Side-chain swaps at the interface between a nanobody and RelE

The surface covered by the binder combined a patch of beta strands, bearing leucine, threonine and glutamine side chains, with a neighbouring loop that offered a tyrosine, a valine and accessible backbone groups. It belonged to RelE from Actinomycetospora, the mRNA-degrading endonuclease of the RelBE toxin-antitoxin system. The binder was a nanobody of 124 residues. All structures were computed, and the effect of each swap was inferred from the predicted interface rather than measured.

Target sequence: MYRVETVGEDIDAAIDALPRDFVPAFDDLRSSLQEAPWDIGRPYVASNPRGSRTATFGPEGRGLVLYVVQERERVVALWQVTVAPI

Starting nanobody: DVQLVESGGGLVQPGGSLRLSCAASGRTSSIYVMGWFRQAPGKEREFIGAIDVIFSDTYYAVSEKGRFTISRDNSKNTLYLQMNSLRPEDTAVYYCAAIKVFTLTSDPSDYDYWGQGTLVTVSS

Predicted complex (target, then binder):
């Protein structure tokens, strides 16, 4: 099982500021990342499959996470969490 | 669905500059990556670069030498390609493309939506 961590307080704040409609889906995504982070999402840059990854969550897929899997440490580091504008 | 319309193509002399525009319309809320491709007569479609519409990170073809710049107008849902120091070998139809997944990719088969293209001719 992996630990899911944010890379800083600004990411913590972004999570705390998620619209109510996105919170359950974010919690589900966080749990999935703890269990099988390589099975979730897609490479952010397609030609670099070991680099950062993206995943979507919530209504219309507007929730976005940019993350890195630090395999040796068993950590998923969240670099960005945001909700795309309509 | 999503419609992409390129504009700004035309005839330009070698060494000149040209800015292409791509207007996106329709159900654009699920478009996370937009890119530019080109196709010269008798050649395969060539990736130029892409931009993500959230973080504005750009990803250029390995062969790109800094003459072209991709940008996006946040207020207009419009993608731009600034082309400088144009050469005759830049003559091609230039295509705007978009994908629904949040991945920067150079593979044209990954792109879901395509414009009809705008012709750029670089000649004396």
């Amino acid at each position: 099982m992996y630990r899911v961590e944010t890379v800083g307080e600004d990411i913590d704040a972004a999570i705390d500021a998620l619209p109510r409609d996105f919170v359950p889906a974010f919690d589900d995504l966080r749990s999935s990342l703890q269990e099988a982070p390589w099975d979730i999402g897609r490479p952010y840059v397609a030609s670099n499959p070991r680099g950062s990854r993206t995943a979507t969550f919530g209504p219309e897929g507007r929730g976005l996470v940019l993350y890195v899997v630090q395999e040796r440490e068993r950590v998923v580091a969240l670099w960005q969490v945001t909700v795309a504008p309509i | 669905d999503v419609q992409l319309v390129e504009s700004g193509g035309g005839l330009v002399q070698p060494g000149g500059s040209l800015r292409l525009s791509c207007a996106a319309s329709g159900r654009t809320s699920s478009i996370y990556v937009m890119g530019w491709f080109r196709q010269a007569p008798g050649k395969e479609r060539e990736f130029i670069g892409a931009i993500d519409v959230i973080f504005s990170d750009t990803y250029y073809a390995v062969s790109e030498k800094g003459r072209f710049t991709i940008s996006r107008d946040n207020s207009k849902n419009t993608l731009y390609l600034q082309m400088n120091s144009l050469r005759p070998e830049d003559t091609a139809v230039y295509y705007c493309a978009a994908i629904k997944v949040f991945t920067l990719t150079s593979d044209p088969s990954d792109y879901d939506y395509w414009g009809q293209g705008t012709l750029v001719t670089v000649s004396s």

Residues were numbered sequentially along each chain, without an antibody numbering scheme. In the starting model, the nanobody's third binding loop, CDR3, lay along target residues R42 to A46 and reached the strands at T54 and L64. CDR2 also spanned loop and strands, while CDR1 met target G61, L64 and A84. Each mutant was made from, and compared with, the best design at that point, termed the baseline.

1. L104->F in CDR3, when compared with the baseline, produced equivalent predicted binding. Both leucine and phenylalanine rested against target Y44 and V45, with backbone-to-backbone hydrogen bonds to Y44 and A46. The ring found no new partner, and leucine was retained.

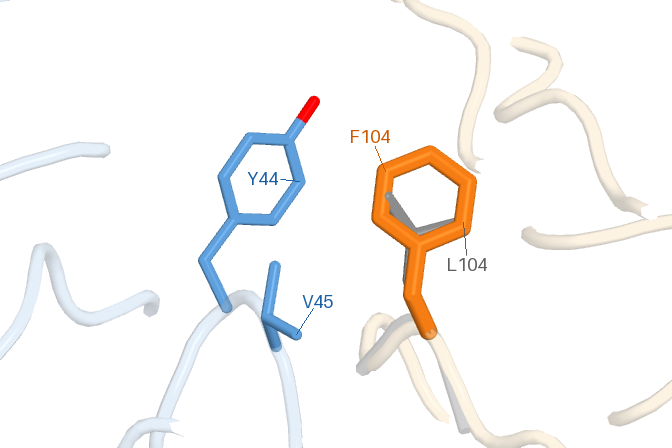
Binder swap L104->F beside target Y44 and V45, with the old side chain in gray, the new one in orange and target residues in blue. Here and below, any dashes link polar atoms that lie close in one sampled model; the discussion ignores those that don't recur across predictions.

2. There was reason to expect that T105->Q in CDR3 made binding weaker. Threonine had only grazed target A46, and glutamine could not be placed reliably. A longer, more flexible side chain may have suited this position poorly, although no contacts were available to confirm this. The swap was discarded.

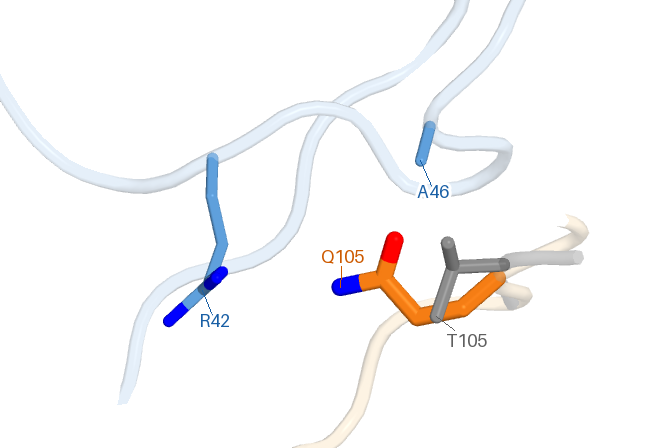
Binder swap T105->Q with target R42 and A46.

3. Once F55->W was made in CDR2, the modelled interaction was strengthened. Phenylalanine had lain against target L66 and Q80. Tryptophan kept these contacts, extended to Y44, L64 and T82, and formed a hydrogen bond with T82. Binder I54 also gained packing against target T82, and binder D57 against target Y44. The larger indole probably filled the space between strands and loop more fully, while offering an NH donor that phenylalanine lacks. This mutant became the baseline.

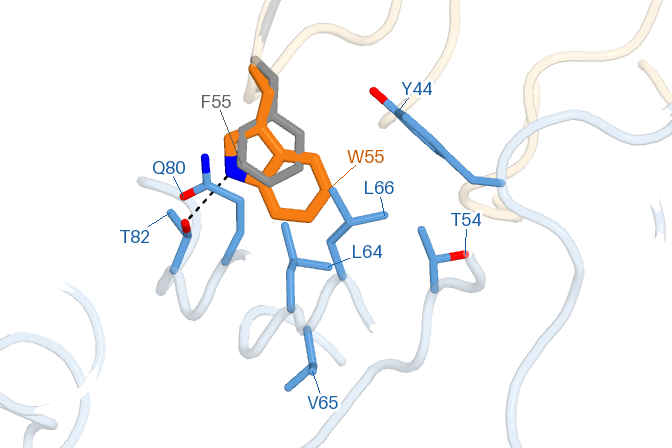
Binder swap F55->W among target residues including Y44, L64, L66, Q80 and T82.

4. L104->F, now made in the presence of binder W55, strengthened predicted binding. As before, the CDR3 residue kept its packing against target Y44 and V45 and its backbone bonds to Y44 and A46, while binder D52 ceased to pack against target Y44. These contacts did not explain the gain, but the contrast with the first mutant suggested that the ring's value depended on W55. The new baseline carried both W55 and F104.

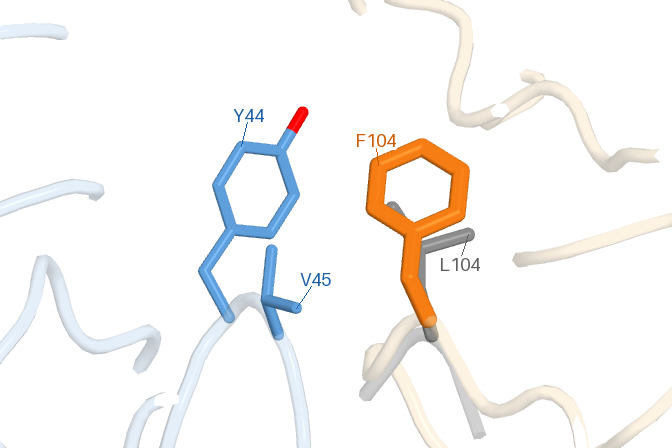
Binder swap L104->F, shown again with target Y44 and V45.

5. Y32->F in CDR1 produced computed binding equivalent to that of the baseline. Either ring sat against target L64, so the tyrosine hydroxyl appeared to add little at this nonpolar contact. Tyrosine was kept.

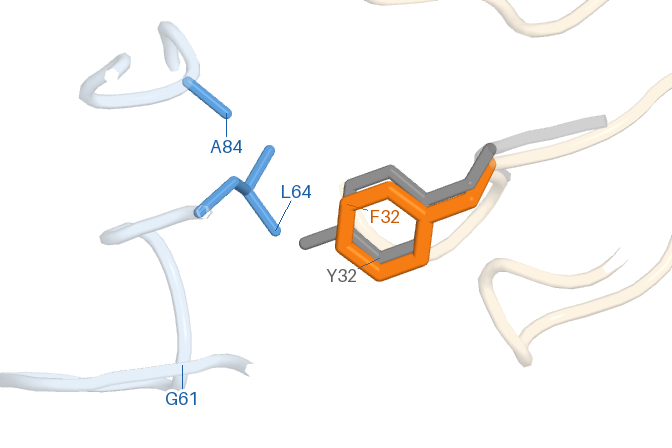
Binder swap Y32->F with target G61, L64 and A84.

6. Y59->D in CDR2 was expected to make binding weaker. Tyrosine had covered target V45 and hydrogen-bonded to S47, whereas aspartate lost the bond and only brushed V45. A short, charged side chain was probably a poor partner for valine, and new packing between binder S29 and target I86 did not compensate. The baseline stood.

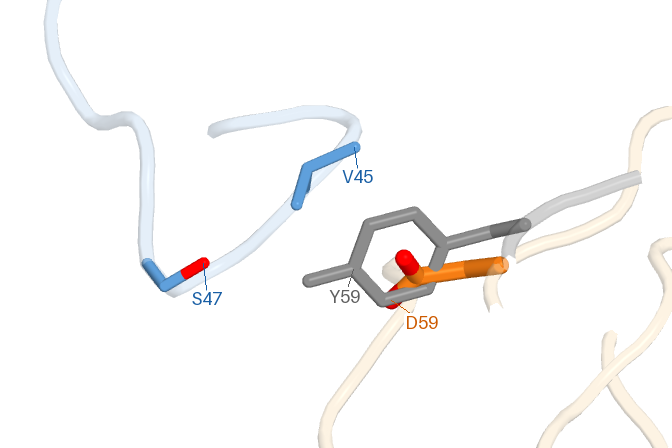
Binder swap Y59->D near target V45 and S47.

7. Once D57->S was made in CDR2, the predicted interaction remained much as in the baseline. Serine gave up aspartate's packing against target Y44 but still hydrogen-bonded to it, suggesting that neither that packing nor the negative charge was essential. The swap was not carried forward.

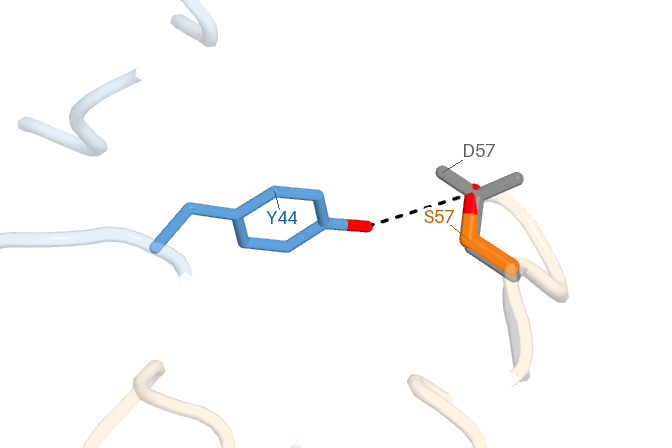
Binder swap D57->S beside target Y44.

8. F104->V in CDR3 weakened modelled binding. Valine preserved the backbone bonds to target Y44 and A46 and the contact with V45, but no longer packed against Y44. Although binder D52 and Y59 both gained contact with that tyrosine, they apparently could not replace a nonpolar side chain long enough to reach it from position 104. Phenylalanine stayed.

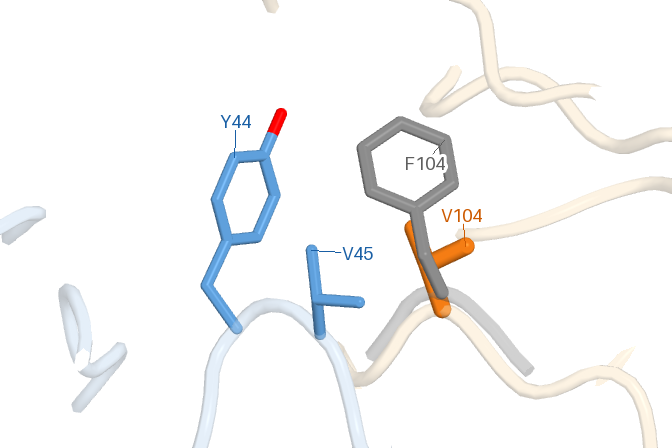
Binder swap F104->V with target Y44 and V45.

9. F102->W in CDR3, when compared with the baseline, produced far looser predicted binding. Tryptophan kept phenylalanine's contacts with target Y44, T54 and L64, including the backbone hydrogen bond to T54, and additionally reached L66. However, binder I54 lost its packing against target T82, and binder W55 lost both its contact with target L64 and its hydrogen bond to T82. The bulkier ring seemed to crowd CDR2 on a surface that the two loops shared, and the mutant was dropped.

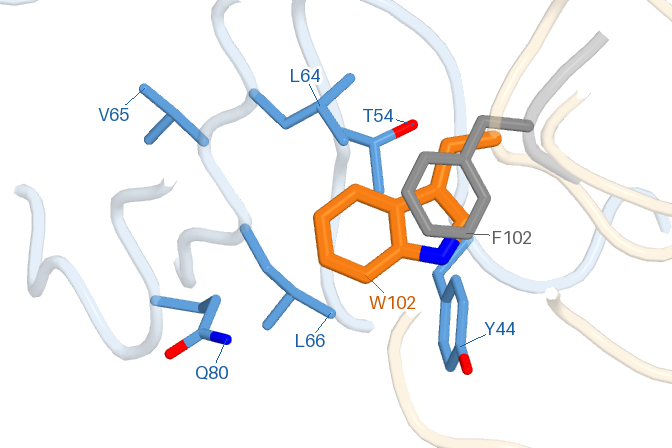
Binder swap F102->W among target residues including Y44, T54, L64 and L66.

10. There was reason to expect that T103->Y in CDR3 made binding much weaker. Threonine had touched target A46 and hydrogen-bonded to the backbone of P43. Tyrosine spread across R42, Y44 and A46 but forfeited that bond, and binder Y32 came away from target L64. Broader packing was apparently no substitute for a small hydroxyl-bearing residue close to the target backbone, and threonine remained.

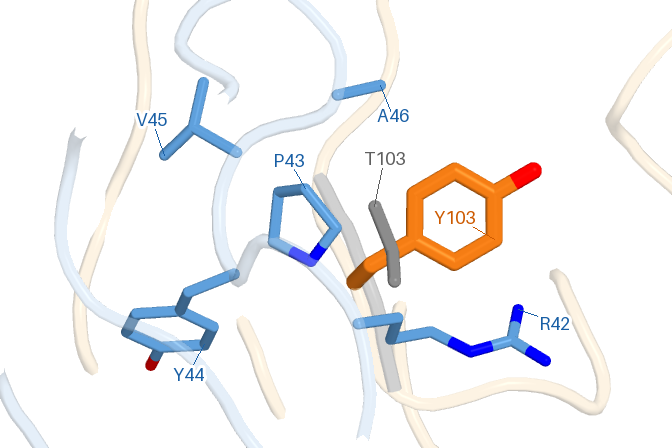
Binder swap T103->Y alongside target residues R42 to A46.

11. With D57->Y in CDR2, the computed interaction was preserved at about the baseline level. Tyrosine still leaned on target Y44, added contact with L66, and hydrogen-bonded to Q80 instead of Y44. Together with the serine mutant, this suggested a tolerant position where extra contact brought no net benefit. Aspartate was retained.

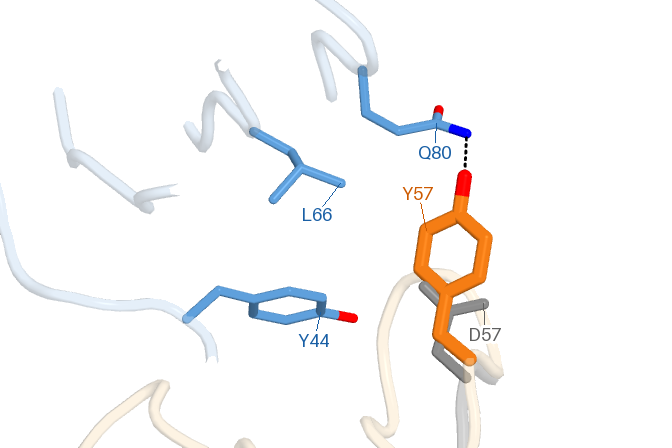
Binder swap D57->Y with target Y44, L66 and Q80.

12. T105->W in CDR3 greatly weakened predicted binding. Threonine's glancing contact with target A46 gave way to a residue whose placement was uncertain, leaving the structural cause unresolved. Since glutamine had also fared poorly, a compact residue may have been needed to support the shape of the loop. The baseline was unchanged.

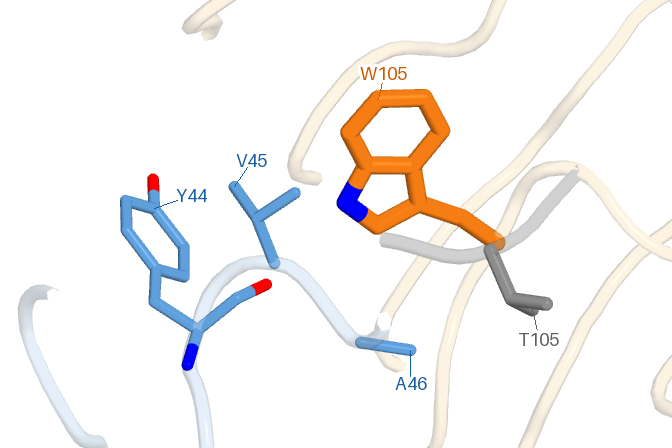
Binder swap T105->W, superimposed on the earlier design's pose, with target Y44, V45 and A46.

13. Y59->F in CDR2 produced modelled binding comparable to that of the baseline. The hydrogen bond to target S47 disappeared, but the ring still covered V45. Read alongside the aspartate mutant, this implied that nonpolar packing mattered more here than the hydroxyl did. Tyrosine stayed in place.

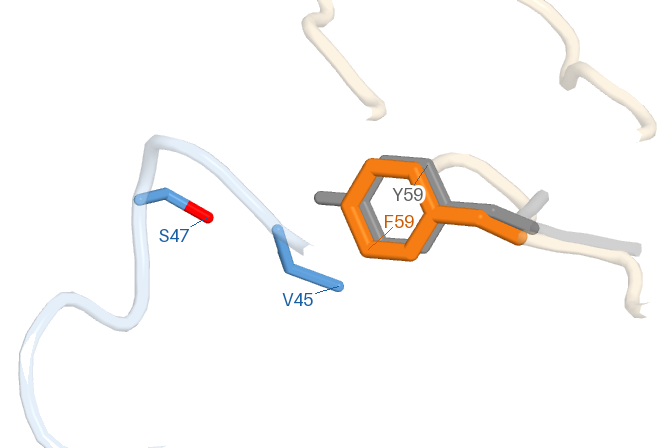
Binder swap Y59->F near target V45 and S47.

14. F104->N in CDR3 was expected to make binding far weaker. Phenylalanine had been seated on target Y44 and V45, with backbone bonds to Y44 and A46, whereas no dependable arrangement emerged for asparagine. A small polar amide was plausibly a poor match for these aromatic and aliphatic neighbours. The swap was rejected.

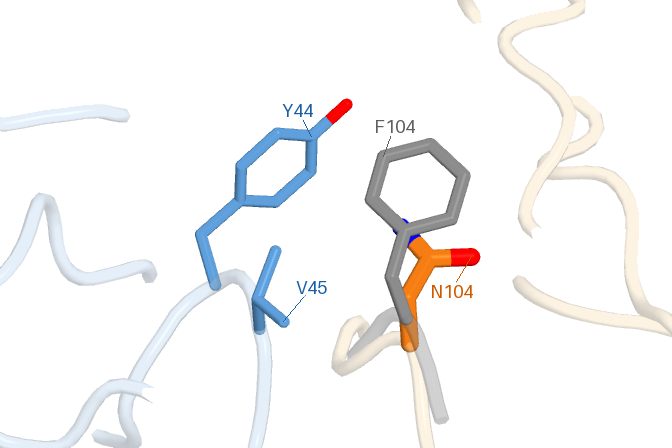
Binder swap F104->N with target Y44 and V45.

15. Once S29->T was made in CDR1, the predicted interaction was essentially preserved. Serine had scarcely reached target I86, and threonine, with its extra methyl group, settled against it. This contact at the very end of the target chain appeared to contribute little, and serine was kept.

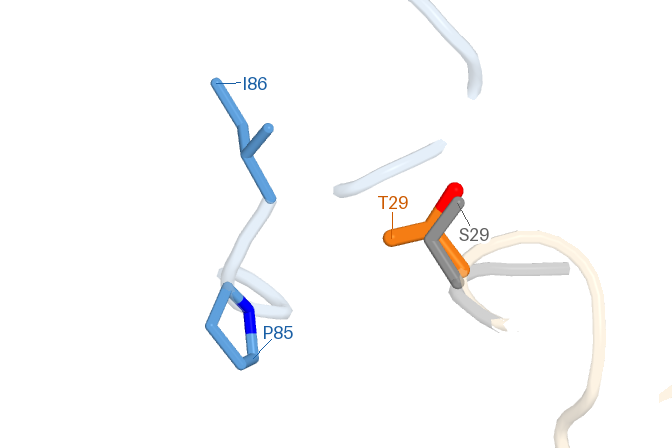
Binder swap S29->T beside target P85 and I86.

16. Y32->N in CDR1 weakened computed binding. Tyrosine had rested on target L64, but asparagine made no consistent contact with the target, and binder W55 also lost its packing against target T82. Because phenylalanine had been tolerated, the ring was probably the useful part of this residue. The mutant was set aside.

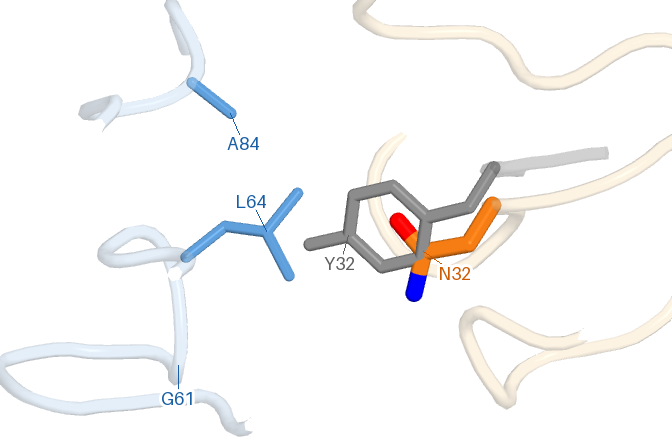
Binder swap Y32->N with target G61, L64 and A84.

17. F104->Y in CDR3, when compared with the baseline, produced much looser predicted binding. Local packing against target Y44 and V45 and the backbone bonds all persisted. Elsewhere, binder D52 lost its hydrogen bond to target Y44, while target T82 lost its contact with binder I54 and its bond to binder W55. New contacts, from binder Y32 to target T56 and A84 and from binder T103 to target R42, did not offset this. Accommodating the added hydroxyl may have shifted the nanobody at the expense of CDR2. Phenylalanine was retained.

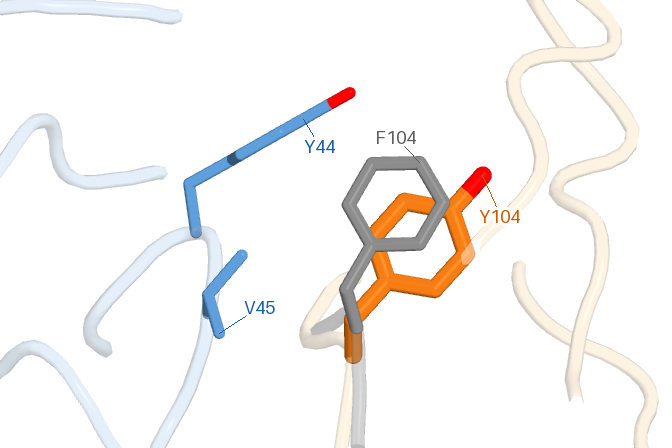
Binder swap F104->Y with target Y44 and V45.

18. There was reason to expect that F102->L in CDR3 made binding stronger. Leucine reproduced phenylalanine's packing against target Y44, T54 and L64 and its backbone hydrogen bond to T54, so the contacts alone did not account for the improvement. Given the result with tryptophan, a smaller hydrophobic residue may have fitted more comfortably beside binder W55. This swap was adopted.

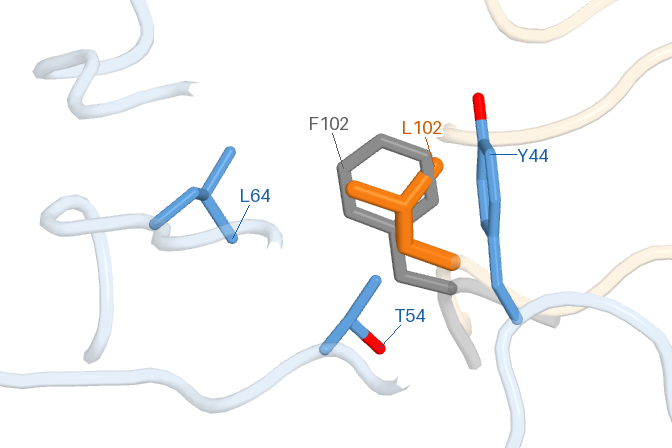
Binder swap F102->L with target Y44, T54 and L64.

The best design overall combined F55->W, L104->F and F102->L. It was predicted to bind far better than the starting nanobody, and its interface was modelled with confidence.

Final nanobody: DVQLVESGGGLVQPGGSLRLSCAASGRTSSIYVMGWFRQAPGKEREFIGAIDVIWSDTYYAVSEKGRFTISRDNSKNTLYLQMNSLRPEDTAVYYCAAIKVLTFTSDPSDYDYWGQGTLVTVSS

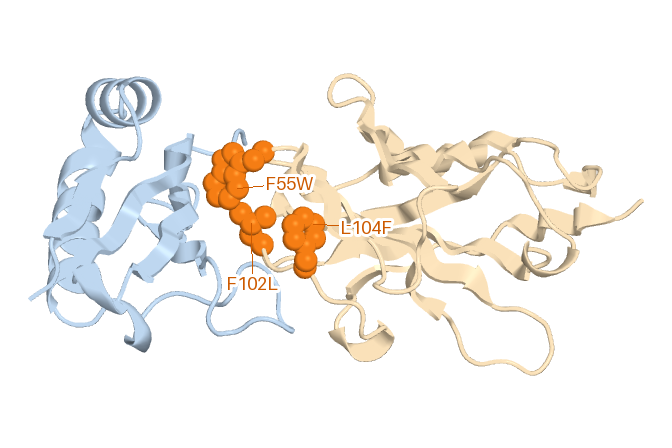
The whole final complex, with the target in pale blue, the binder in pale orange and side chains that differ from the start as orange spheres.

Taken together, the predictions favored a binder that surrounded target Y44 and covered the adjacent strands with closely fitted hydrophobic side chains. At binder position 55 they favored tryptophan, which bridged loop and strands and hydrogen-bonded to target T82. At position 102 the size preference was reversed, with leucine ahead of phenylalanine and tryptophan far behind. Position 104 was best served by phenylalanine against target Y44 and V45, although its advantage over leucine appeared only once W55 was present.

Around this core, the predictions favored aromatic rings at binder positions 32 and 59, facing target L64 and V45 respectively, and threonine at 103, where it bonded to the target backbone, and at 105. Binder positions 29 and 57 accepted the swaps tested without benefit, while binder D52, I54 and V101 contacted the target but were never varied. The predicted liabilities were short polar residues at 32, 59 and 104, valine or tyrosine at 104, and larger side chains at 102, 103 and 105. Added bulk was particularly disfavored when it came at the cost of hydrogen bonds to target T82 or the P43 backbone, even where it created new contacts.